# Side-chain swaps in a minibinder against a Chloroflexota phosphatase-domain protein

The target is the tyrosine specific protein phosphatases domain-containing protein from Chloroflexota.

Target sequence: MEHVYWVWNDLLAGRSGPTRAPWNAQTLYAGGIRAVVSLAQEVNVEDLTAYGILHYRGEFPPLSLFSEGMRKAFIYMALPVWRFIDTQVTAGKPTLVHCFAGQDRTGVILSGYLVTYQGLDPEKAIAQVRAVNPLVMREEGYEATVHLLSPNKLPDPRTLL

Starting minibinder sequence: MKKKKKSEEEKEREERKREHELFMKDLDEEQLELIKELLKKKGDDKEDEKKIDQIDLMMKYFLKFAKKN

Every structure and effect reported here comes from a computational prediction, not from measurement.

## L34R

Under L34R, predicted affinity for the target holds steady relative to the parent, the best design so far and at this point the starting sequence. Leu34, in binder helix 1, has no stable target contact, whereas Arg34 lies against target Leu161. Binder Arg16 also gains a hydrogen bond to the backbone of target Asn152 and a contact with target Leu154. These additions bring no clear benefit, and the parent is kept.

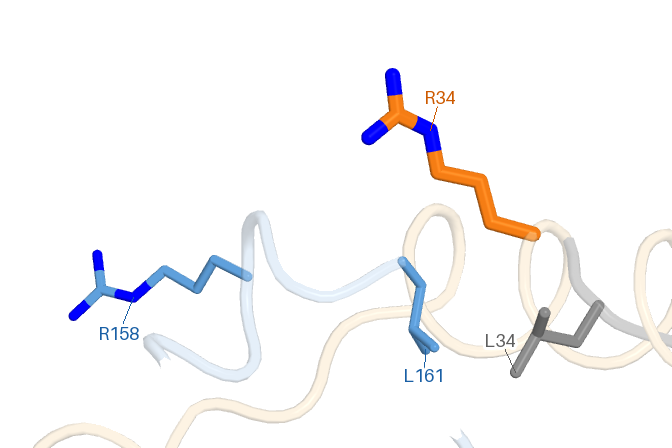
L34R near target Arg158 and Leu161, with the old binder laid onto the new pose (old side chain gray, new one orange, target residues blue). These views use one predicted model apiece and draw its polar contacts as dashes; the text follows the consensus of the predictions, so the two can differ.

## E30T/L34E

E30T/L34E is expected to weaken binding. Neither helix 1 position makes a consistent target contact in the parent, and the mutant cannot be placed reliably on the target, so contacts do not explain the loss. Threonine favors helices less than glutamate does, but its effect cannot be separated from that of the new charge at position 34. Neither swap is kept.

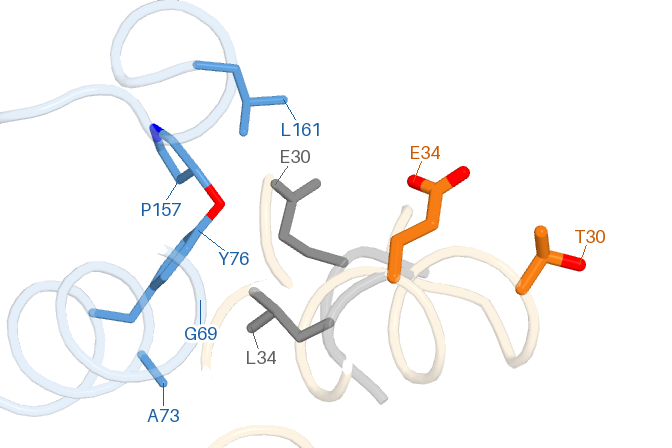
E30T/L34E laid onto the parent's pose, with target Gly69, Ala73, Tyr76, Pro157 and Leu161.

## E30D

The conservative swap E30D in the binder leaves predicted binding as is. Glu30 has no settled partner on the target, and the shorter Asp30 only grazes target Arg158. The charges are complementary, but so marginal a contact apparently adds little, and Glu30 stays.

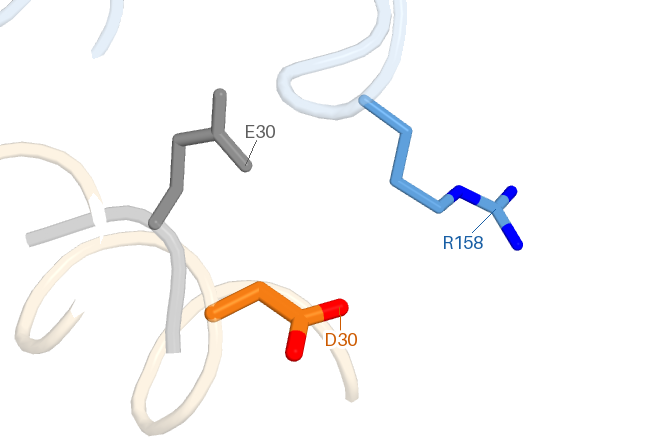
E30D beside target Arg158, with the old binder laid onto the new pose.

## L34Q

The sequence containing L34Q is predicted to bind the target more loosely. Leu34 has no persistent contact to lose, and the mutant's pose is uncertain, leaving the cause unresolved. A simple need for a hydrophobic residue here does not fit, since arginine is tolerated. The parent retains Leu34.

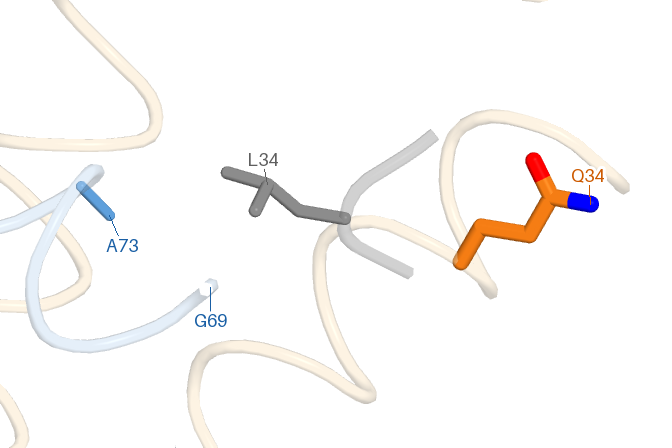
L34Q laid onto the parent's pose, near target Gly69 and Ala73.

## R13K/R16Y

Benchmarked against the parent, the R13K/R16Y mutant ranks about equally for predicted binding. Neither helix 1 position engages the target steadily before or after the swaps, which probably accounts for the tolerance. Binder Leu27 loses its contact with target Tyr76 at no evident cost. The swaps are not carried forward.

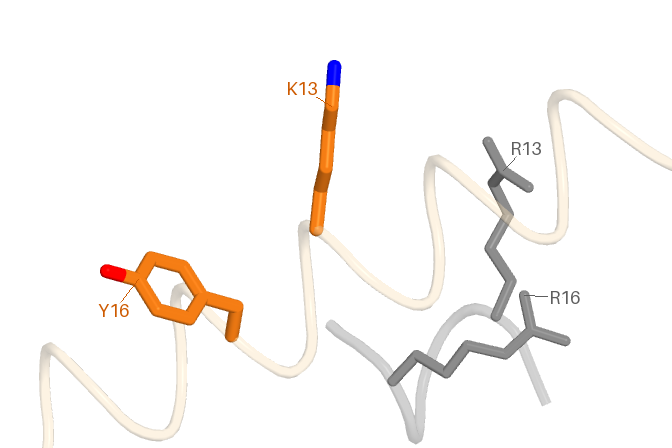
R13K/R16Y with the old binder laid onto the new pose and no target residue near enough to draw.

## K17L/M58Q

With K17L/M58Q, the computed affinity of the binder for the target falls sharply. In the parent, Lys17 of helix 1 has no stable contact, but Met58 of helix 2 nestles among target Pro61, Leu63, Met70 and Ala73. The mutant yields no dependable pose and is discarded. A polar amide is costly to bury in such a nonpolar patch, making M58Q the likelier cause, although it is not tested alone.

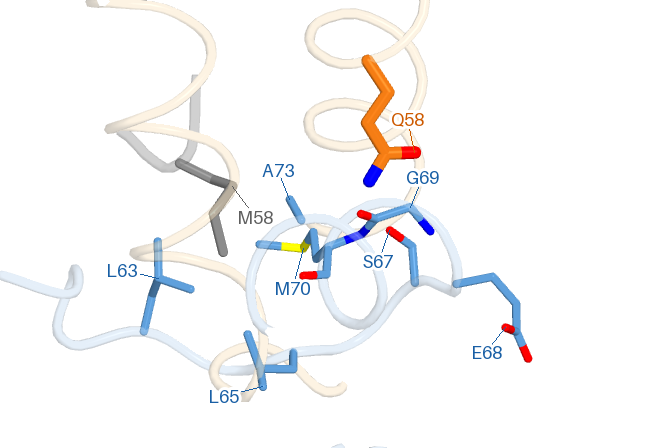
M58Q laid onto the parent's pose, with target residues including Leu63, Met70 and Ala73.

## H20L/L34R

Under H20L/L34R, modelled affinity for the target goes down. His20, in binder helix 1, rests against target Pro80 and Arg83 in the parent, while Leu34 has no regular partner. The mutant's placement is too uncertain to assign new contacts. Because L34R alone is neutral, the loss could reflect either H20L or the combination, and the pair is not adopted.

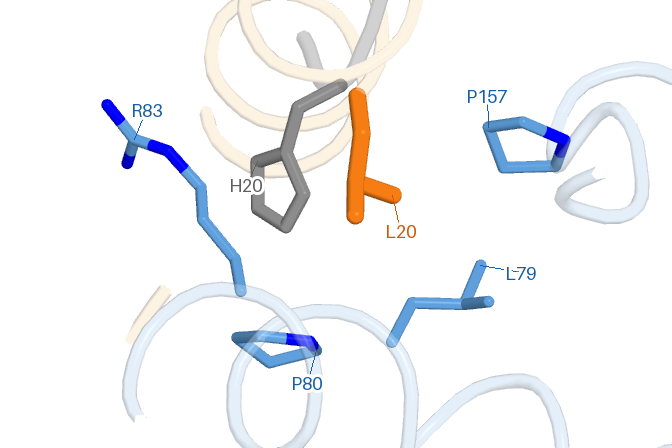
H20L with target Leu79, Pro80, Arg83 and Pro157.

## E49K

E49K is expected to leave binding as is. Position 49, in binder helix 2, forms no lasting target contact with either charge, which plausibly explains why the reversal is tolerated. Binder Ile35 picks up a contact with target Tyr76 without a detectable advantage, and the parent is unchanged.

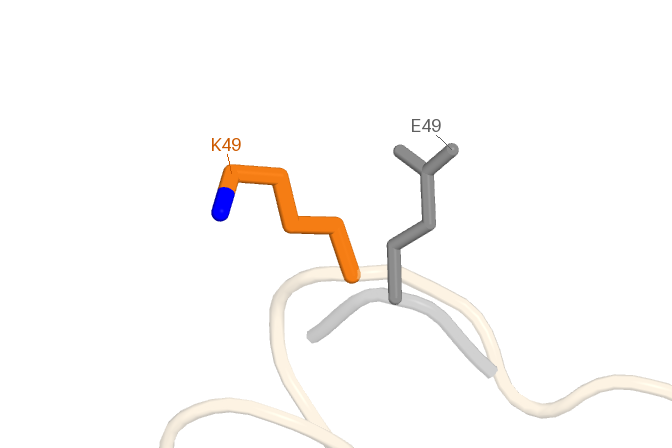
E49K, with no target residue close enough to show.

## I55L/F62M

The hydrophobic double swap I55L/F62M in binder helix 2 weakens predicted binding. In the parent, Ile55 meets target Phe66, and Phe62 sits against target Ala73, Tyr76 and Met77. The mutant has no trustworthy pose and is set aside. Both replacements are nonpolar, which suggests that shape or aromatic character matters beyond hydrophobicity, though the loss cannot be assigned to either swap.

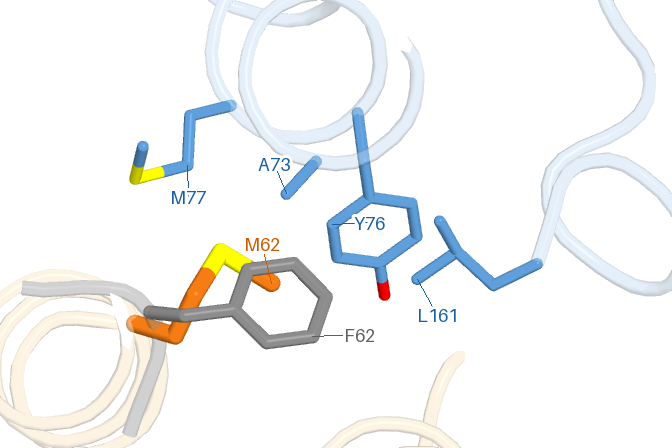
F62M with target Ala73, Tyr76, Met77 and Leu161.

## H20L

The sequence containing H20L alone is predicted to bind the target more tightly and becomes the parent. Leu20 gives up the histidine's contacts with target Pro80 and Arg83 and makes no steady ones of its own. The pose shifts, however: binder Glu30 forms a salt bridge with target Arg158, and binder Leu34 settles against target Ala73. Binder Phe23 and Leu27 release target Asp156 and Tyr76, respectively.

The gain therefore seems to come from a reseating of helix 1. This may also explain the H20L/L34R result, since arginine would be poorly suited to the nonpolar site that Leu34 now occupies.

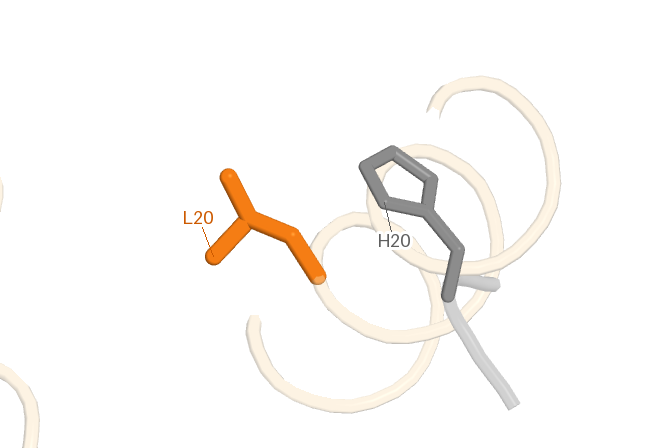
H20L with the old binder laid onto the new pose and no target residue within drawing range.

## K51I

Benchmarked against the new parent, the K51I mutant ranks far lower for predicted binding. Lys51, in binder helix 2, lies against target Phe66, whereas the mutant cannot be positioned with confidence. Lysine can lay its long, flexible chain along an aromatic ring while keeping its charge solvated, an arrangement that the shorter, branched isoleucine may be unable to replace. Lys51 is retained.

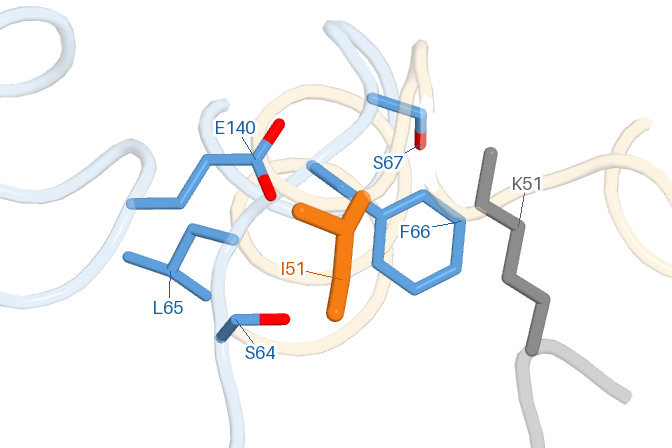
K51I laid onto the parent's pose, with target Ser64, Leu65, Phe66, Ser67 and Glu140.

## L34K/L57E

With L34K/L57E, predicted affinity for the target falls steeply. The parent's Leu34 contacts target Gly69, Ala73 and Leu161, but Lys34 merely brushes Leu161. In helix 2, Leu57 covers target Pro61 and Leu63, while Glu57 keeps only Leu63.

The pose shifts, separating binder Glu30 from target Arg158 and binder Gln31 from target Tyr76. New contacts, including a salt bridge from binder Arg13 to target Asp86, do not compensate. Placing charges at two nonpolar contact sites is the probable fault, with each swap's share unknown, and both are dropped.

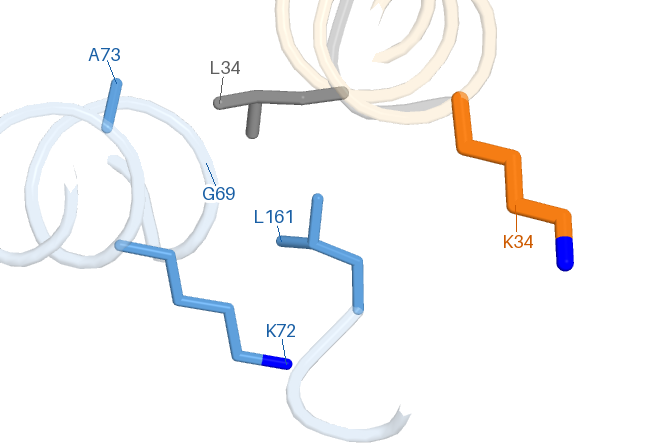
L34K with target Gly69, Lys72, Ala73 and Leu161.

## E30K

Under E30K, computed affinity for the target goes down. Binder Glu30 both touches target Arg158 and forms a salt bridge with it. Lys30 preserves the contact but replaces the attraction with a pairing of positive charges, the likely source of the loss. The parent keeps Glu30.

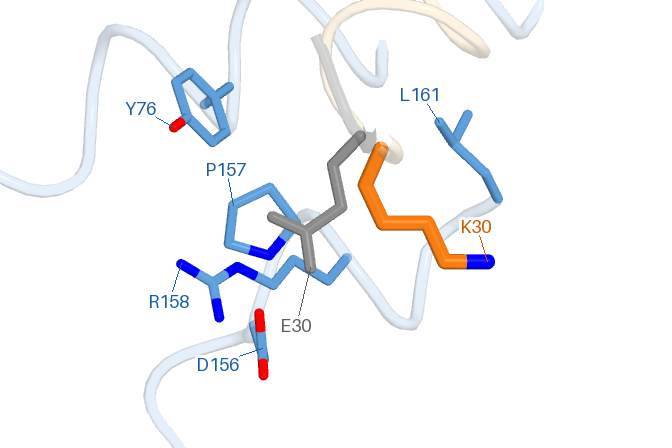
E30K with target Arg158 and nearby Tyr76, Asp156, Pro157 and Leu161.

## E30L/Y61E

E30L/Y61E is expected to weaken binding greatly. Leu30 forfeits the salt bridge to target Arg158 and finds no stable substitute. Tyr61, in binder helix 2, spans target Glu59, Phe60 and Pro61, whereas Glu61 retains only Pro61 of these and hydrogen-bonds to target Gln41 in a different binding pose. Losing the ion pair and losing a broad aromatic face against this loop may both contribute. Neither swap is carried forward.

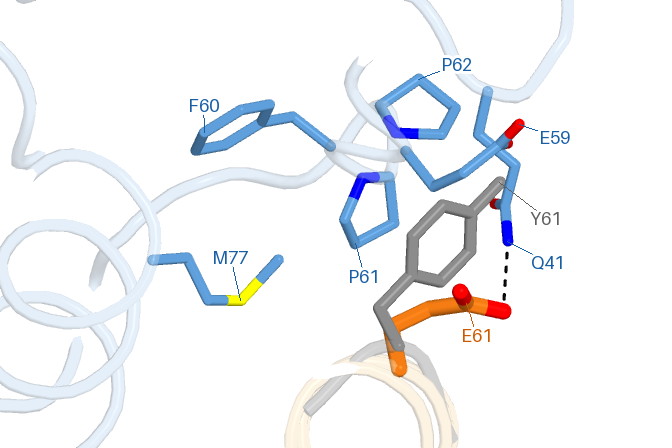
Y61E with target residues including Gln41, Glu59, Phe60 and Pro61.

## Q31M/K64E

The two-helix swap Q31M/K64E in the binder strengthens predicted binding, and this mutant, which also carries H20L, becomes the parent. In helix 1, Gln31 hydrogen-bonds to target Tyr76, while Met31 instead lies against target Gly69 and Met70, a surface suited to a flexible nonpolar chain. In helix 2, Lys64 forms a salt bridge with target Glu59, while Glu64 has no regular contact.

The pose shifts again. Binder Leu20 gains a backbone hydrogen bond to target Tyr76, and binder Glu19 reaches target Arg158, though it also approaches the like-charged target Asp156. Binder Glu30 loses its salt bridge, and binder Leu34 leaves target Gly69. The new packing and repositioning plausibly outweigh the lost ion pairs, but neither swap can be credited alone.

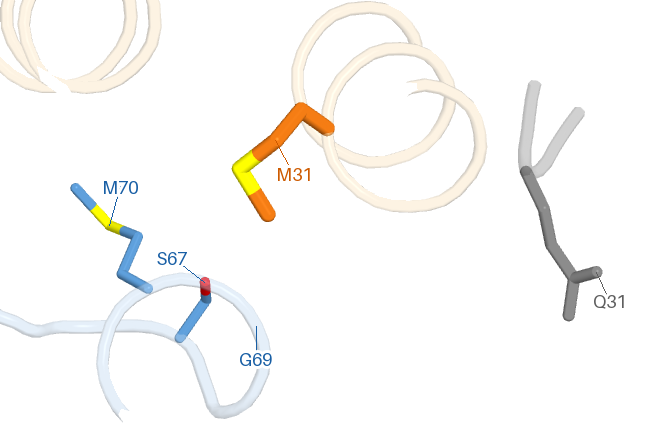
Q31M near target Ser67, Gly69 and Met70, with the old binder laid onto the new pose.

## L39M

The sequence containing L39M is predicted to bind the target about as tightly as the parent. Neither leucine nor methionine at this helix 1 position contacts the target consistently, so the exchange probably leaves the interface undisturbed. Leu39 stays.

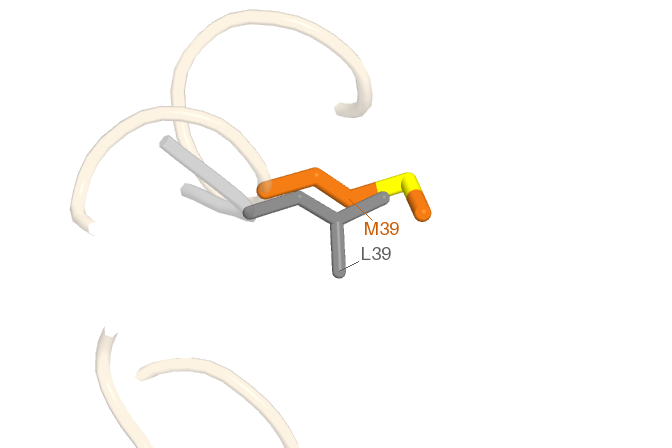
L39M, with no target residue near enough to draw.

## K68R

Benchmarked against the parent, the K68R mutant ranks about equally for modelled binding. Position 68, near the binder's C terminus in helix 2, keeps its positive charge and has no persistent target partner in either form, consistent with the neutral result. The swap is not adopted.

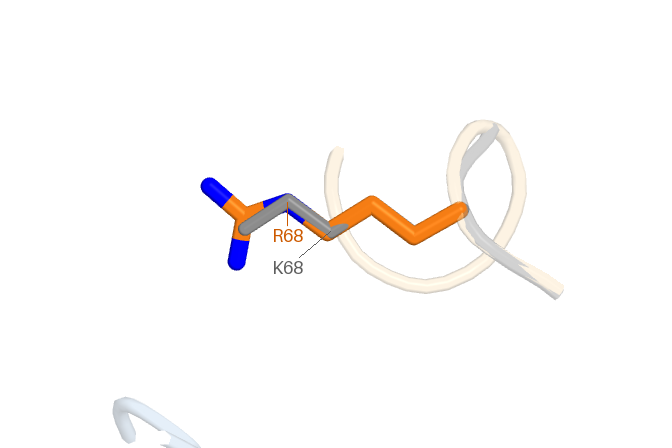
K68R, with no target residue close enough to show.

## The H20L/Q31M/K64E design

The best design overall carries H20L/Q31M/K64E. It is predicted to bind far better than the starting sequence, and its interface is modelled with confidence.

Final sequence: MKKKKKSEEEKEREERKRELELFMKDLDEEMLELIKELLKKKGDDKEDEKKIDQIDLMMKYFLEFAKKN

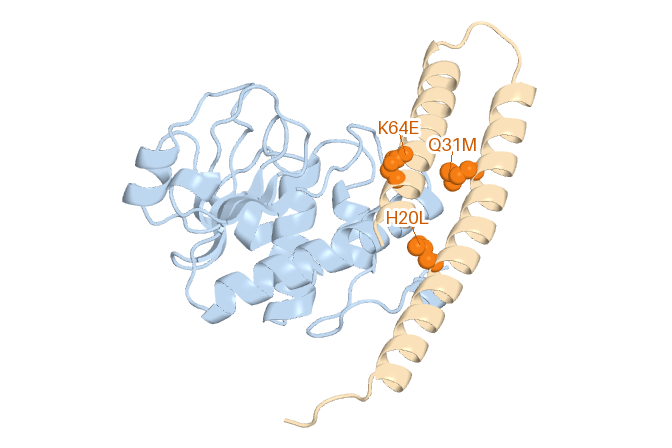
The whole final complex, with the target pale blue, the binder pale orange and the H20L/Q31M/K64E side chains as orange spheres.

The predictions favor a binder whose helix 2 presents a largely nonpolar face to the target's Glu59–Phe66 loop and the helix that follows. Binder Lys51, Gln54 and Ile55 gather around target Phe66, with lysine strongly preferred to isoleucine at position 51. Binder Leu57 and Met58 supply hydrophobic cover for target Pro61 and Leu63. Aromatic rings complete this face: binder Tyr61 lies along target residues 59–61, and binder Phe62 and Phe65 meet target Tyr76 and Met77. Mutants that put polar or charged groups at binder positions 57, 58 or 61, or reshape 55 and 62, all fare worse, although that evidence comes from paired swaps.

Helix 1 is more adjustable, and its preferences depend on the pose. The predictions favor leucine at binder position 20, methionine at 31 (tested only together with Glu64) and leucine at 34, which ends up against target Phe66. Binder Phe23 and Leu27 add nonpolar contact around target Ala73. Glutamate suits binder position 30, where it finally hydrogen-bonds to the backbone of target Gly69, and lysine is disfavored when that position faces target Arg158. Polar replacements at binder position 34 never help, and the swaps tried at 13, 16, 39, 49 and 68 make little difference. Overall, the predictions favor preserving fitted nonpolar and aromatic contacts, and avoiding new charges within them, over preserving any particular salt bridge.